Side-chain replacements in a nanobody against a Streptomyces AsnC/Lrp protein

The target was an AsnC/Lrp ligand binding domain-containing transcription regulator from Streptomyces albiflavescens, possibly a single domain of the full protein. Its site comprised two helical stretches and the adjoining loops.

Target sequence: MRQLEEAGVIRGYRELIDPATVGRSLRVFAGVRLMRHTRANVVAFERGVTQLPEVVACHHITGNFAYLLQVEVADLPAYEDFHANQLASLPGVATVTSYVTMKTLSADPT

Starting nanobody (VHH): QVQLVESGGGLVQAGGSLRLSCAASGSLSYNDILGWYRQAPGKQRELVAAIFGLHEVHYADSVKGRFTLSRDNAKNTVYLQMNSLKPEDTAVYYCNVFRGRSYWGQGTQVTVSS

The two are predicted to dock like this:
Amino acid sequence: MRQLEEAGVIRGYRELIDPATVGRSLRVFAGVRLMRHTRANVVAFERGVTQLPEVVACHHITGNFAYLLQVEVADLPAYEDFHANQLASLPGVATVTSYVTMKTLSADPT
Amino acid sequence: QVQLVESGGGLVQAGGSLRLSCAASGSLSYNDILGWYRQAPGKQRELVAAIFGLHEVHYADSVKGRFTLSRDNAKNTVYLQMNSLKPEDTAVYYCNVFRGRSYWGQGTQVTVSS
Repeated sequence: MRQLEEAGVIRGYRELIDPATVGRSLRVFAGVRLMRHTRANVVAFERGVTQLPEVVACHHITGNFAYLLQVEVADLPAYEDFHANQLASLPGVATVTSYVTMKTLSADPT
Repeated sequence: QVQLVESGGGLVQAGGSLRLSCAASGSLSYNDILGWYRQAPGKQRELVAAIFGLHEVHYADSVKGRFTLSRDNAKNTVYLQMNSLKPEDTAVYYCNVFRGRSYWGQGTQVTVSS
């Protein structure tokens, strides 16, 4: 298997089994509102979010949300668990609004 | 798993002081985010104070200068010293530890009479 993996043919096959690929099949964008937009809540939230590897990006944004998170998990049951036990419990969080990706469109550079 | 037990709540006259304690069942880490929240009847829960690492503490504006948060890692305990208490400070006070998720105590009632 190791020699075939280096040849690239097995790499495609192995990626179907790769725990990282299986663990990251679902992308969710989460809008976060803080209890108050204060230094205490901002610092607490930002420190807490760095402990969550499922959060692959965290953006401080303008508008109705303080933050927009990019979350990657295996599936909807995994997201429900992650949302209920980790996202919604982040320090300083008042609410979390989830936007589950239905389709991703990308410009393929050729 | 972290279990948290608050103590030190009670009834106090305005201008008085209380010291809340939060004992954790396991070792506290400097990576843990430790905090006190409060919730008055009919109001949303709010962050009162949080401590990060050994000495970085942040307070809600409404309690700055009156409340002091500290930790004693040898005792796995977090303290909230509350001075110059006001009737507006009346609430159930909750200890929180965030370690990838939140762990909450059951809360302790603080009532400040005018």

Residues were numbered sequentially along each chain, without an antibody numbering scheme. All structures were computed, and every binding verdict was a prediction drawn from scoring a modelled interface, not a measurement. The starting nanobody served as the initial lead, and each candidate was built on and compared with the current lead.

The first candidate carried S102N in CDR3, where Ser102 lay against target Ser89 and hydrogen-bonded to it, with backbone atoms on both sides taking part. Predicted binding was much weaker, and no reliable pose emerged. The longer amide may not have fitted a space suited to a small hydroxyl.

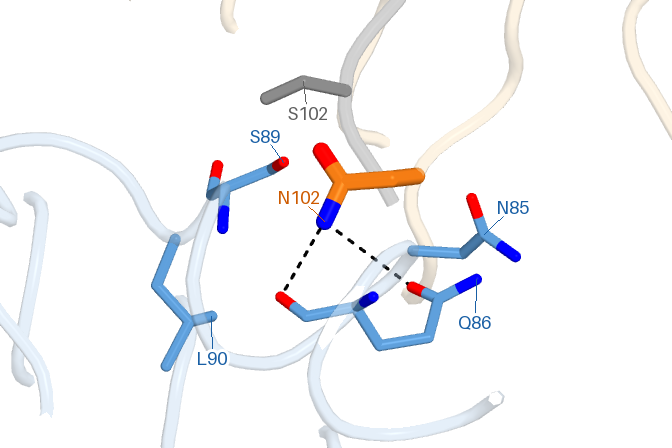
S102N near target Asn85, Gln86, Ser89 and Leu90, with the old side chain in gray, the new one in orange and target residues in blue. In every panel, a dashed line is a polar contact in that particular model; only those that persist from model to model count as bonds in the text.

E56Y replaced a CDR2 glutamate that formed a salt bridge with target Arg47. The modelled interface deteriorated sharply, and the nanobody could not be placed with confidence. The likely cost was trading a flexible charged partner for a bulky neutral ring.

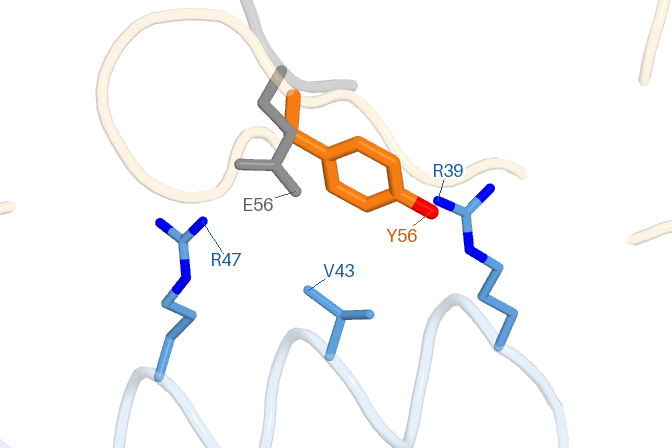
E56Y overlaid on the earlier design's pose, with target Arg39, Val43 and Arg47.

G100A and R101Q were tried together in CDR3. The backbone of Gly100 hydrogen-bonded to target Gln51 and Gln86, while Arg101 rested on Asn85 and Gln86. The candidate was far inferior by the score and had no dependable pose. Alanine may have restricted the loop, or glutamine may have covered less surface, but the two effects could not be separated.

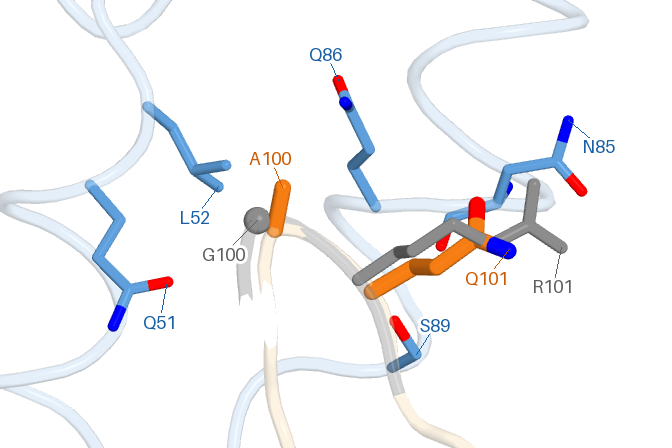
G100A and R101Q with target Gln51, Asn85 and Gln86.

H58F altered a CDR2 histidine that sat against target Ala40 and Val43. The replacement was predicted to be very harmful, leaving the binding mode uncertain. Although those target residues are nonpolar, a larger ring may have been too much for the space.

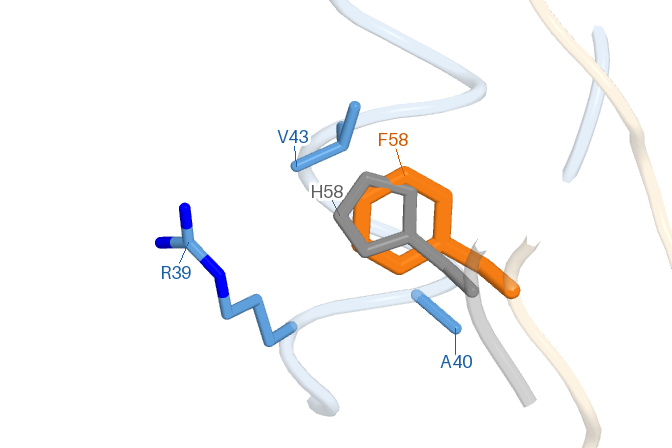
H58F with target Arg39, Ala40 and Val43.

Another candidate combined Y59V and F98V. Tyr59 in CDR2 only grazed target Ala40, whereas Phe98 in CDR3 lay across Gly48, Gln51, Ser89, Leu90 and Pro91. Predicted binding was far weaker, with no credible pose. Losing the broad phenyl contact was a plausible cause, though the pairing left the share of Y59V unknown.

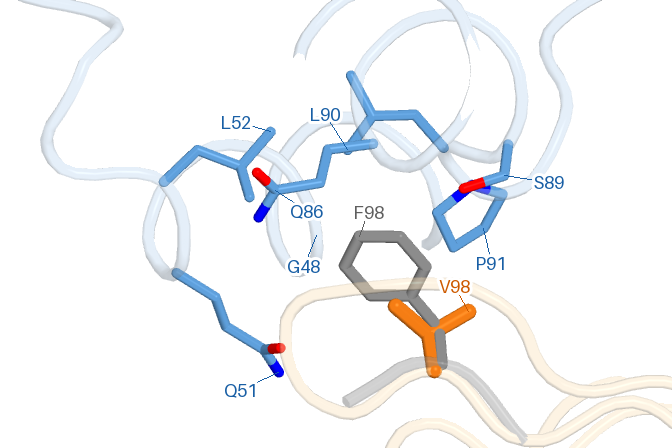
F98V overlaid on the earlier design's pose, with target Gly48, Gln51, Ser89, Leu90 and Pro91.

E56Q and H58V together changed the binder's salt bridge to target Arg47 and its contact with Ala40 and Val43. The modelled interface improved, and this candidate became the current lead. Gln56 hydrogen-bonded to Arg47 and Val58 packed against Ala40 and Val43, while binder Phe52 lost touch with target Ala44. A compact nonpolar valine may have suited that helix face, with glutamine preserving a polar link, but neither could be credited alone.

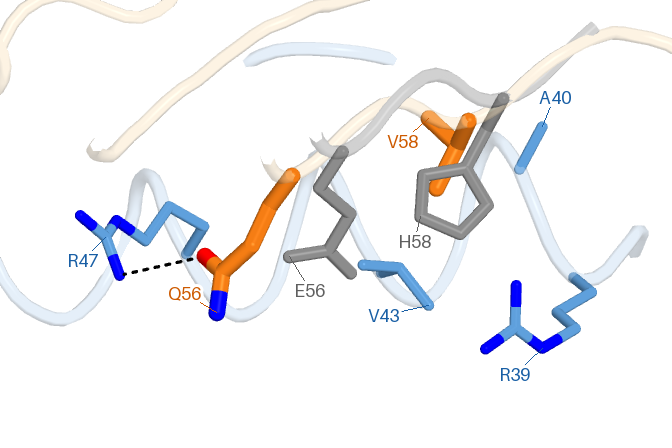
H58V and E56Q with target Ala40, Val43 and Arg47.

G53D added a side chain to a CDR2 glycine that had only marginal contact with target Arg47. The candidate was superior by the score and took over as the current lead. Asp53 packed against Arg47 and formed a salt bridge with it, and binder Asn31 gained a hydrogen bond to the same arginine. The carboxylate probably helped by restoring a charged partner and holding the arginine within reach of Asn31.

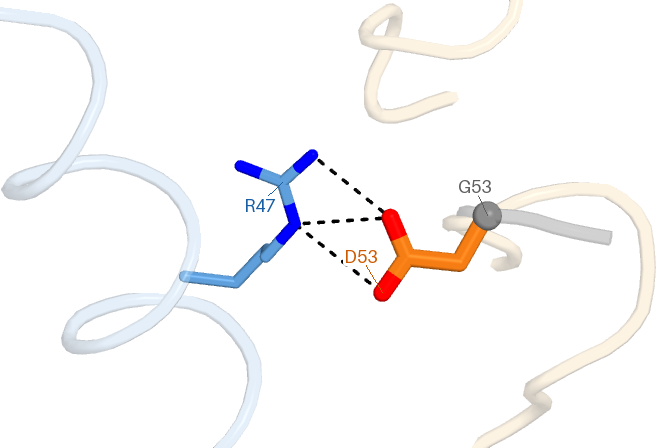
G53D with target Arg47.

F98L put leucine in place of the binder ring that spanned target Gly48, Gln51, Ser89, Leu90 and Pro91. Predicted binding was much weaker. Leu98 reached only Gly48 and Gln51, and the pose shifted. In the binder framework, Tyr37 left target Met35 for Ser89 and Arg45 gained a hydrogen bond to Asn85, while binder Asn31 lost its bonds to Arg47 and Gln51. Hydrophobicity alone seemed insufficient without the ring's flat breadth.

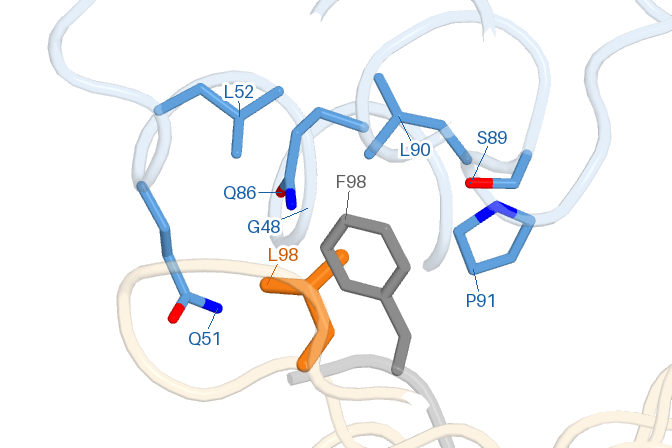
F98L with target Gly48, Gln51, Ser89, Leu90 and Pro91.

Y30F removed the hydroxyl from a CDR1 tyrosine that just brushed target Arg47. It was predicted to be harmless but brought no clear gain, so the current lead stayed. Phe30 made no lasting target contact, suggesting that the hydroxyl had contributed little.

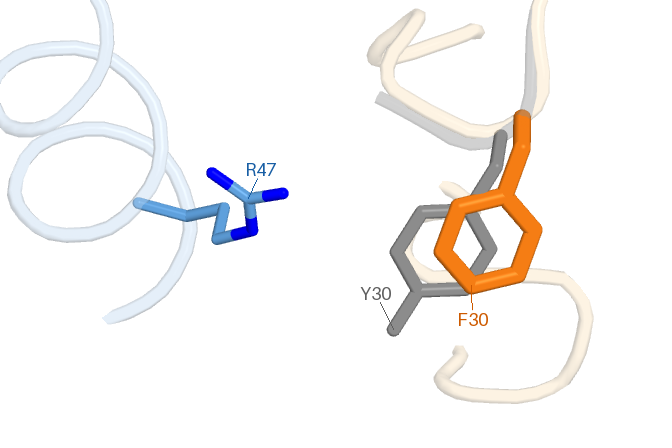
Y30F with target Arg47.

R99V and R101I exchanged two CDR3 arginines for branched nonpolar residues. Arg99 scarcely met target Gln51, and Arg101 by then rested on Asn85. The modelled interface deteriorated greatly. Val99 had no persistent contact, and Ile101 still touched Asn85. Elsewhere, binder Phe98 and Gly100 lost their contacts with Gln51, and Asp53 stopped packing on Arg47. Branching close to the backbone may have distorted the loop, though neither replacement was tested separately.

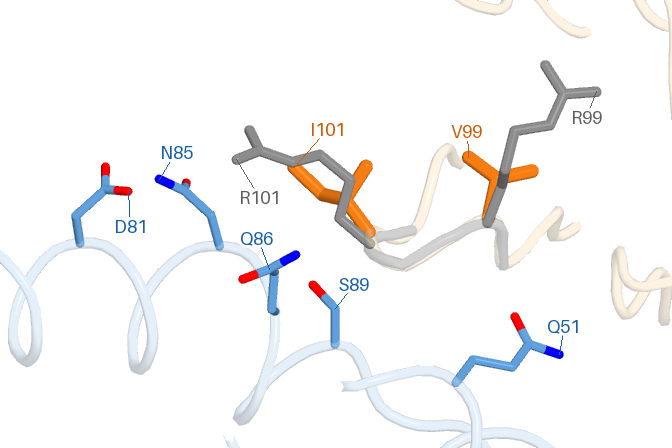
R101I and R99V with target Gln51, Asn85 and Gln86.

Y30I removed the binder's aromatic ring at the fringe of target Arg47. The candidate was about level by the score and was not carried forward. Like phenylalanine, isoleucine made no consistent contact, so this position appeared peripheral to the interface.

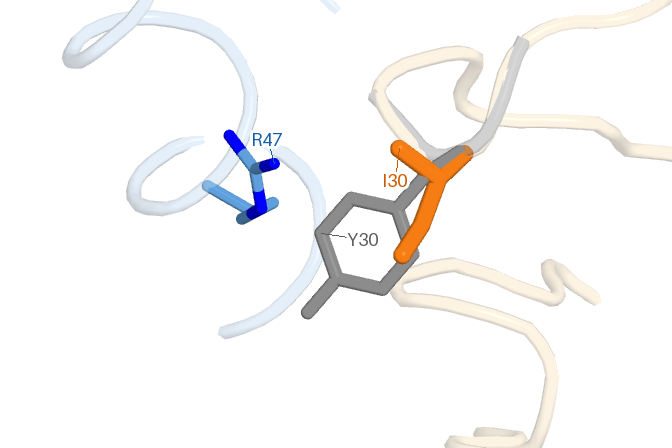
Y30I with target Arg47.

Y59W enlarged the CDR2 residue that lightly touched target Ala40. The replacement was predicted to be harmful. Trp59 made the same faint contact, while binder Asn31 lost its hydrogen bond to Arg47 and Asp53 no longer packed against it. The bulk may have nudged CDR2, but the local contacts did not explain these more distant losses.

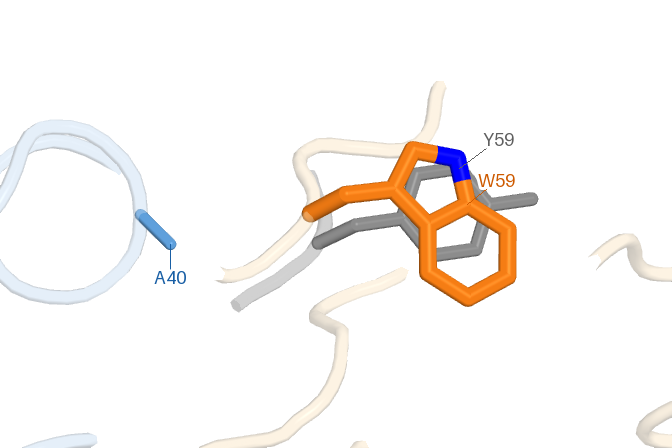
Y59W with target Ala40.

G100Y placed a large side chain on the CDR3 glycine whose backbone bonded to target Gln51 and Gln86. Predicted binding was stronger, and the candidate became the current lead. Tyr100 kept both backbone bonds, packed against Leu52, Glu54 and Gln86, and hydrogen-bonded to Glu54. Binder Arg101 also gained a hydrogen bond to Asn85. The gain probably came from a ring long enough to cover unused surface and present its hydroxyl to an acidic partner.

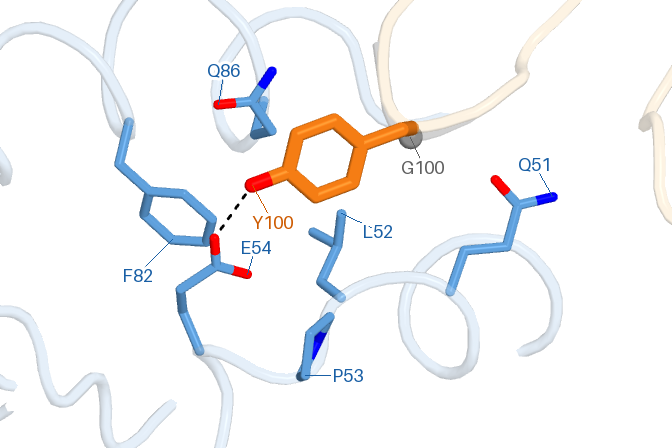
G100Y with target Gln51, Leu52, Glu54 and Gln86.

S102D introduced a charge where binder Ser102 packed against and bonded to target Ser89. The candidate was far inferior by the score, and its pose was unresolved. As with asparagine, extra size may have been the problem, and a carboxylate also cannot normally donate a hydrogen bond to a backbone carbonyl.

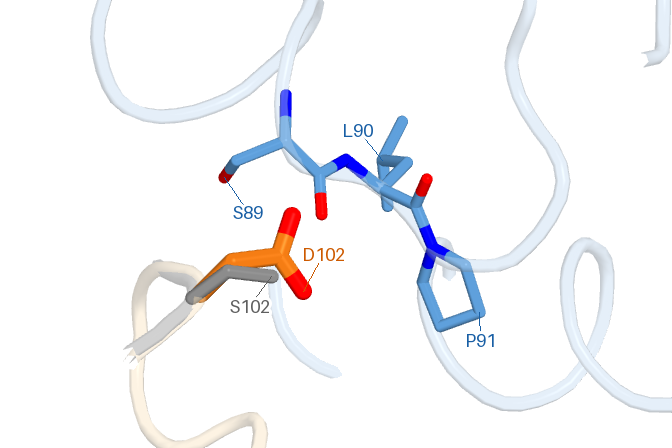
S102D overlaid on the earlier design's pose, with target Ser89, Leu90 and Pro91.

F98S substituted a small polar residue for the binder ring lying over target Gly48, Gln51 and Ser89 to Pro91. The modelled interface deteriorated severely, with no trustworthy placement. In line with the leucine and valine candidates, this suggested that the patch needed broad nonpolar coverage.

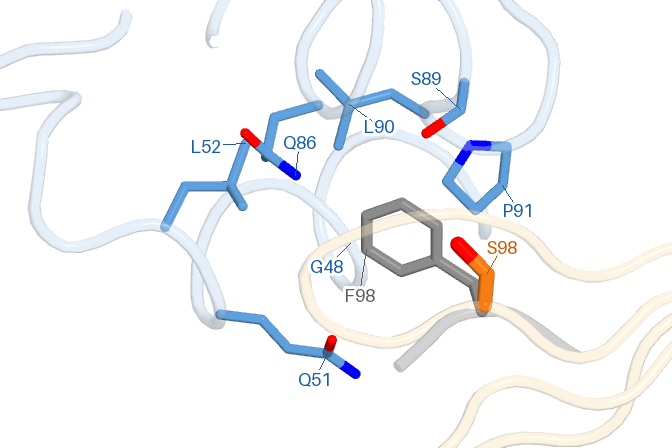
F98S overlaid on the earlier design's pose, with target Gly48, Gln51, Ser89, Leu90 and Pro91.

Y100D changed the binder tyrosine that contacted target Gln51, Leu52, Glu54 and Gln86. It was predicted to be strongly harmful, and no convincing pose was found. Aspartate lacked the ring's packing surface and may also have been repelled by Glu54.

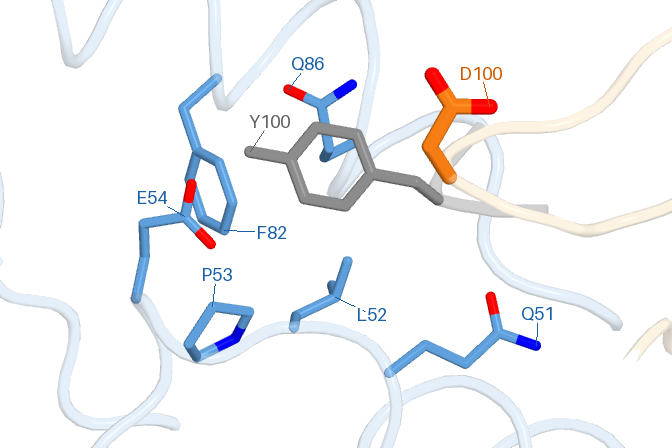
Y100D overlaid on the earlier design's pose, with target Gln51, Leu52, Glu54 and Gln86.

Y100A cut the same side chain, which lay on target Leu52, Glu54 and Gln86, back to a methyl group. Predicted binding was far weaker. Ala100 kept only the backbone bond to Gln51, and binder Arg101 lost its hydrogen bond to Asn85. Since glycine had supported both backbone bonds, alanine perhaps gave up glycine's flexibility without offering tyrosine's compensating contacts.

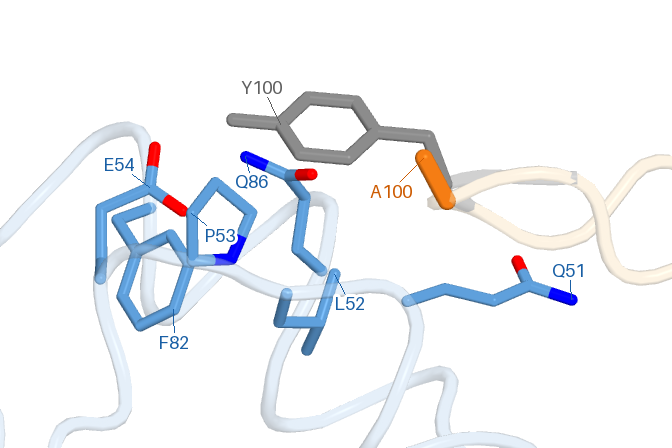
Y100A with target Gln51, Leu52, Glu54 and Gln86.

The best design overall carried G53D, E56Q, H58V and G100Y. It was far superior to the start by the score, and its interface was predicted with confidence.

Final nanobody: QVQLVESGGGLVQAGGSLRLSCAASGSLSYNDILGWYRQAPGKQRELVAAIFDLHQVVYADSVKGRFTLSRDNAKNTVYLQMNSLKPEDTAVYYCNVFRYRSYWGQGTQVTVSS

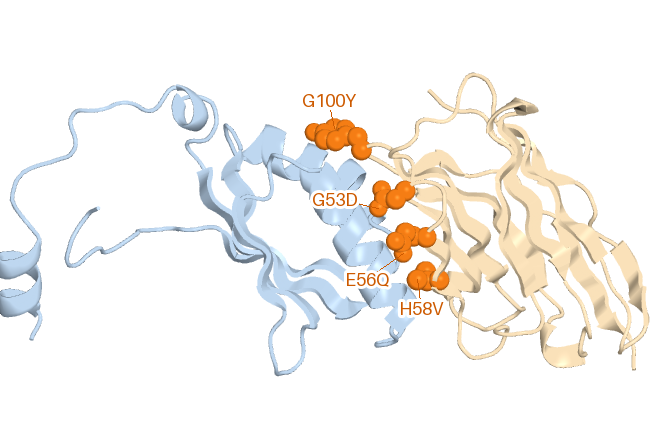
The whole final complex, with the target in pale blue, the binder in pale orange and side chains that differ from the start as orange spheres.

Taken together, the predictions favored a CDR3 with two aromatic anchors: Phe98 across target Gly48, Gln51 and Ser89 to Pro91, and Tyr100 reaching Leu52 and Glu54 while its backbone bonded to Gln51 and Gln86. Beside them, binder Arg101 engaged Asn85, and a small hydroxyl at position 102 suited Ser89. Target Arg47 was best served by an acid at binder position 53, supported by Asn31. Compact Val58 on target Ala40 and Val43 was favored in combination with Gln56, although the latter was not among the final contacts. Binder Ile33, Tyr37, Leu47 and Phe52 supplied further packing but were never varied, and position 30 tolerated both nonpolar alternatives.

The predictions argued against shrinking Phe98, putting alanine or aspartate at binder position 100, enlarging Ser102 and making both CDR3 arginines branched and nonpolar. In CDR2, they disfavored tyrosine at 56, phenylalanine at 58 and tryptophan at 59.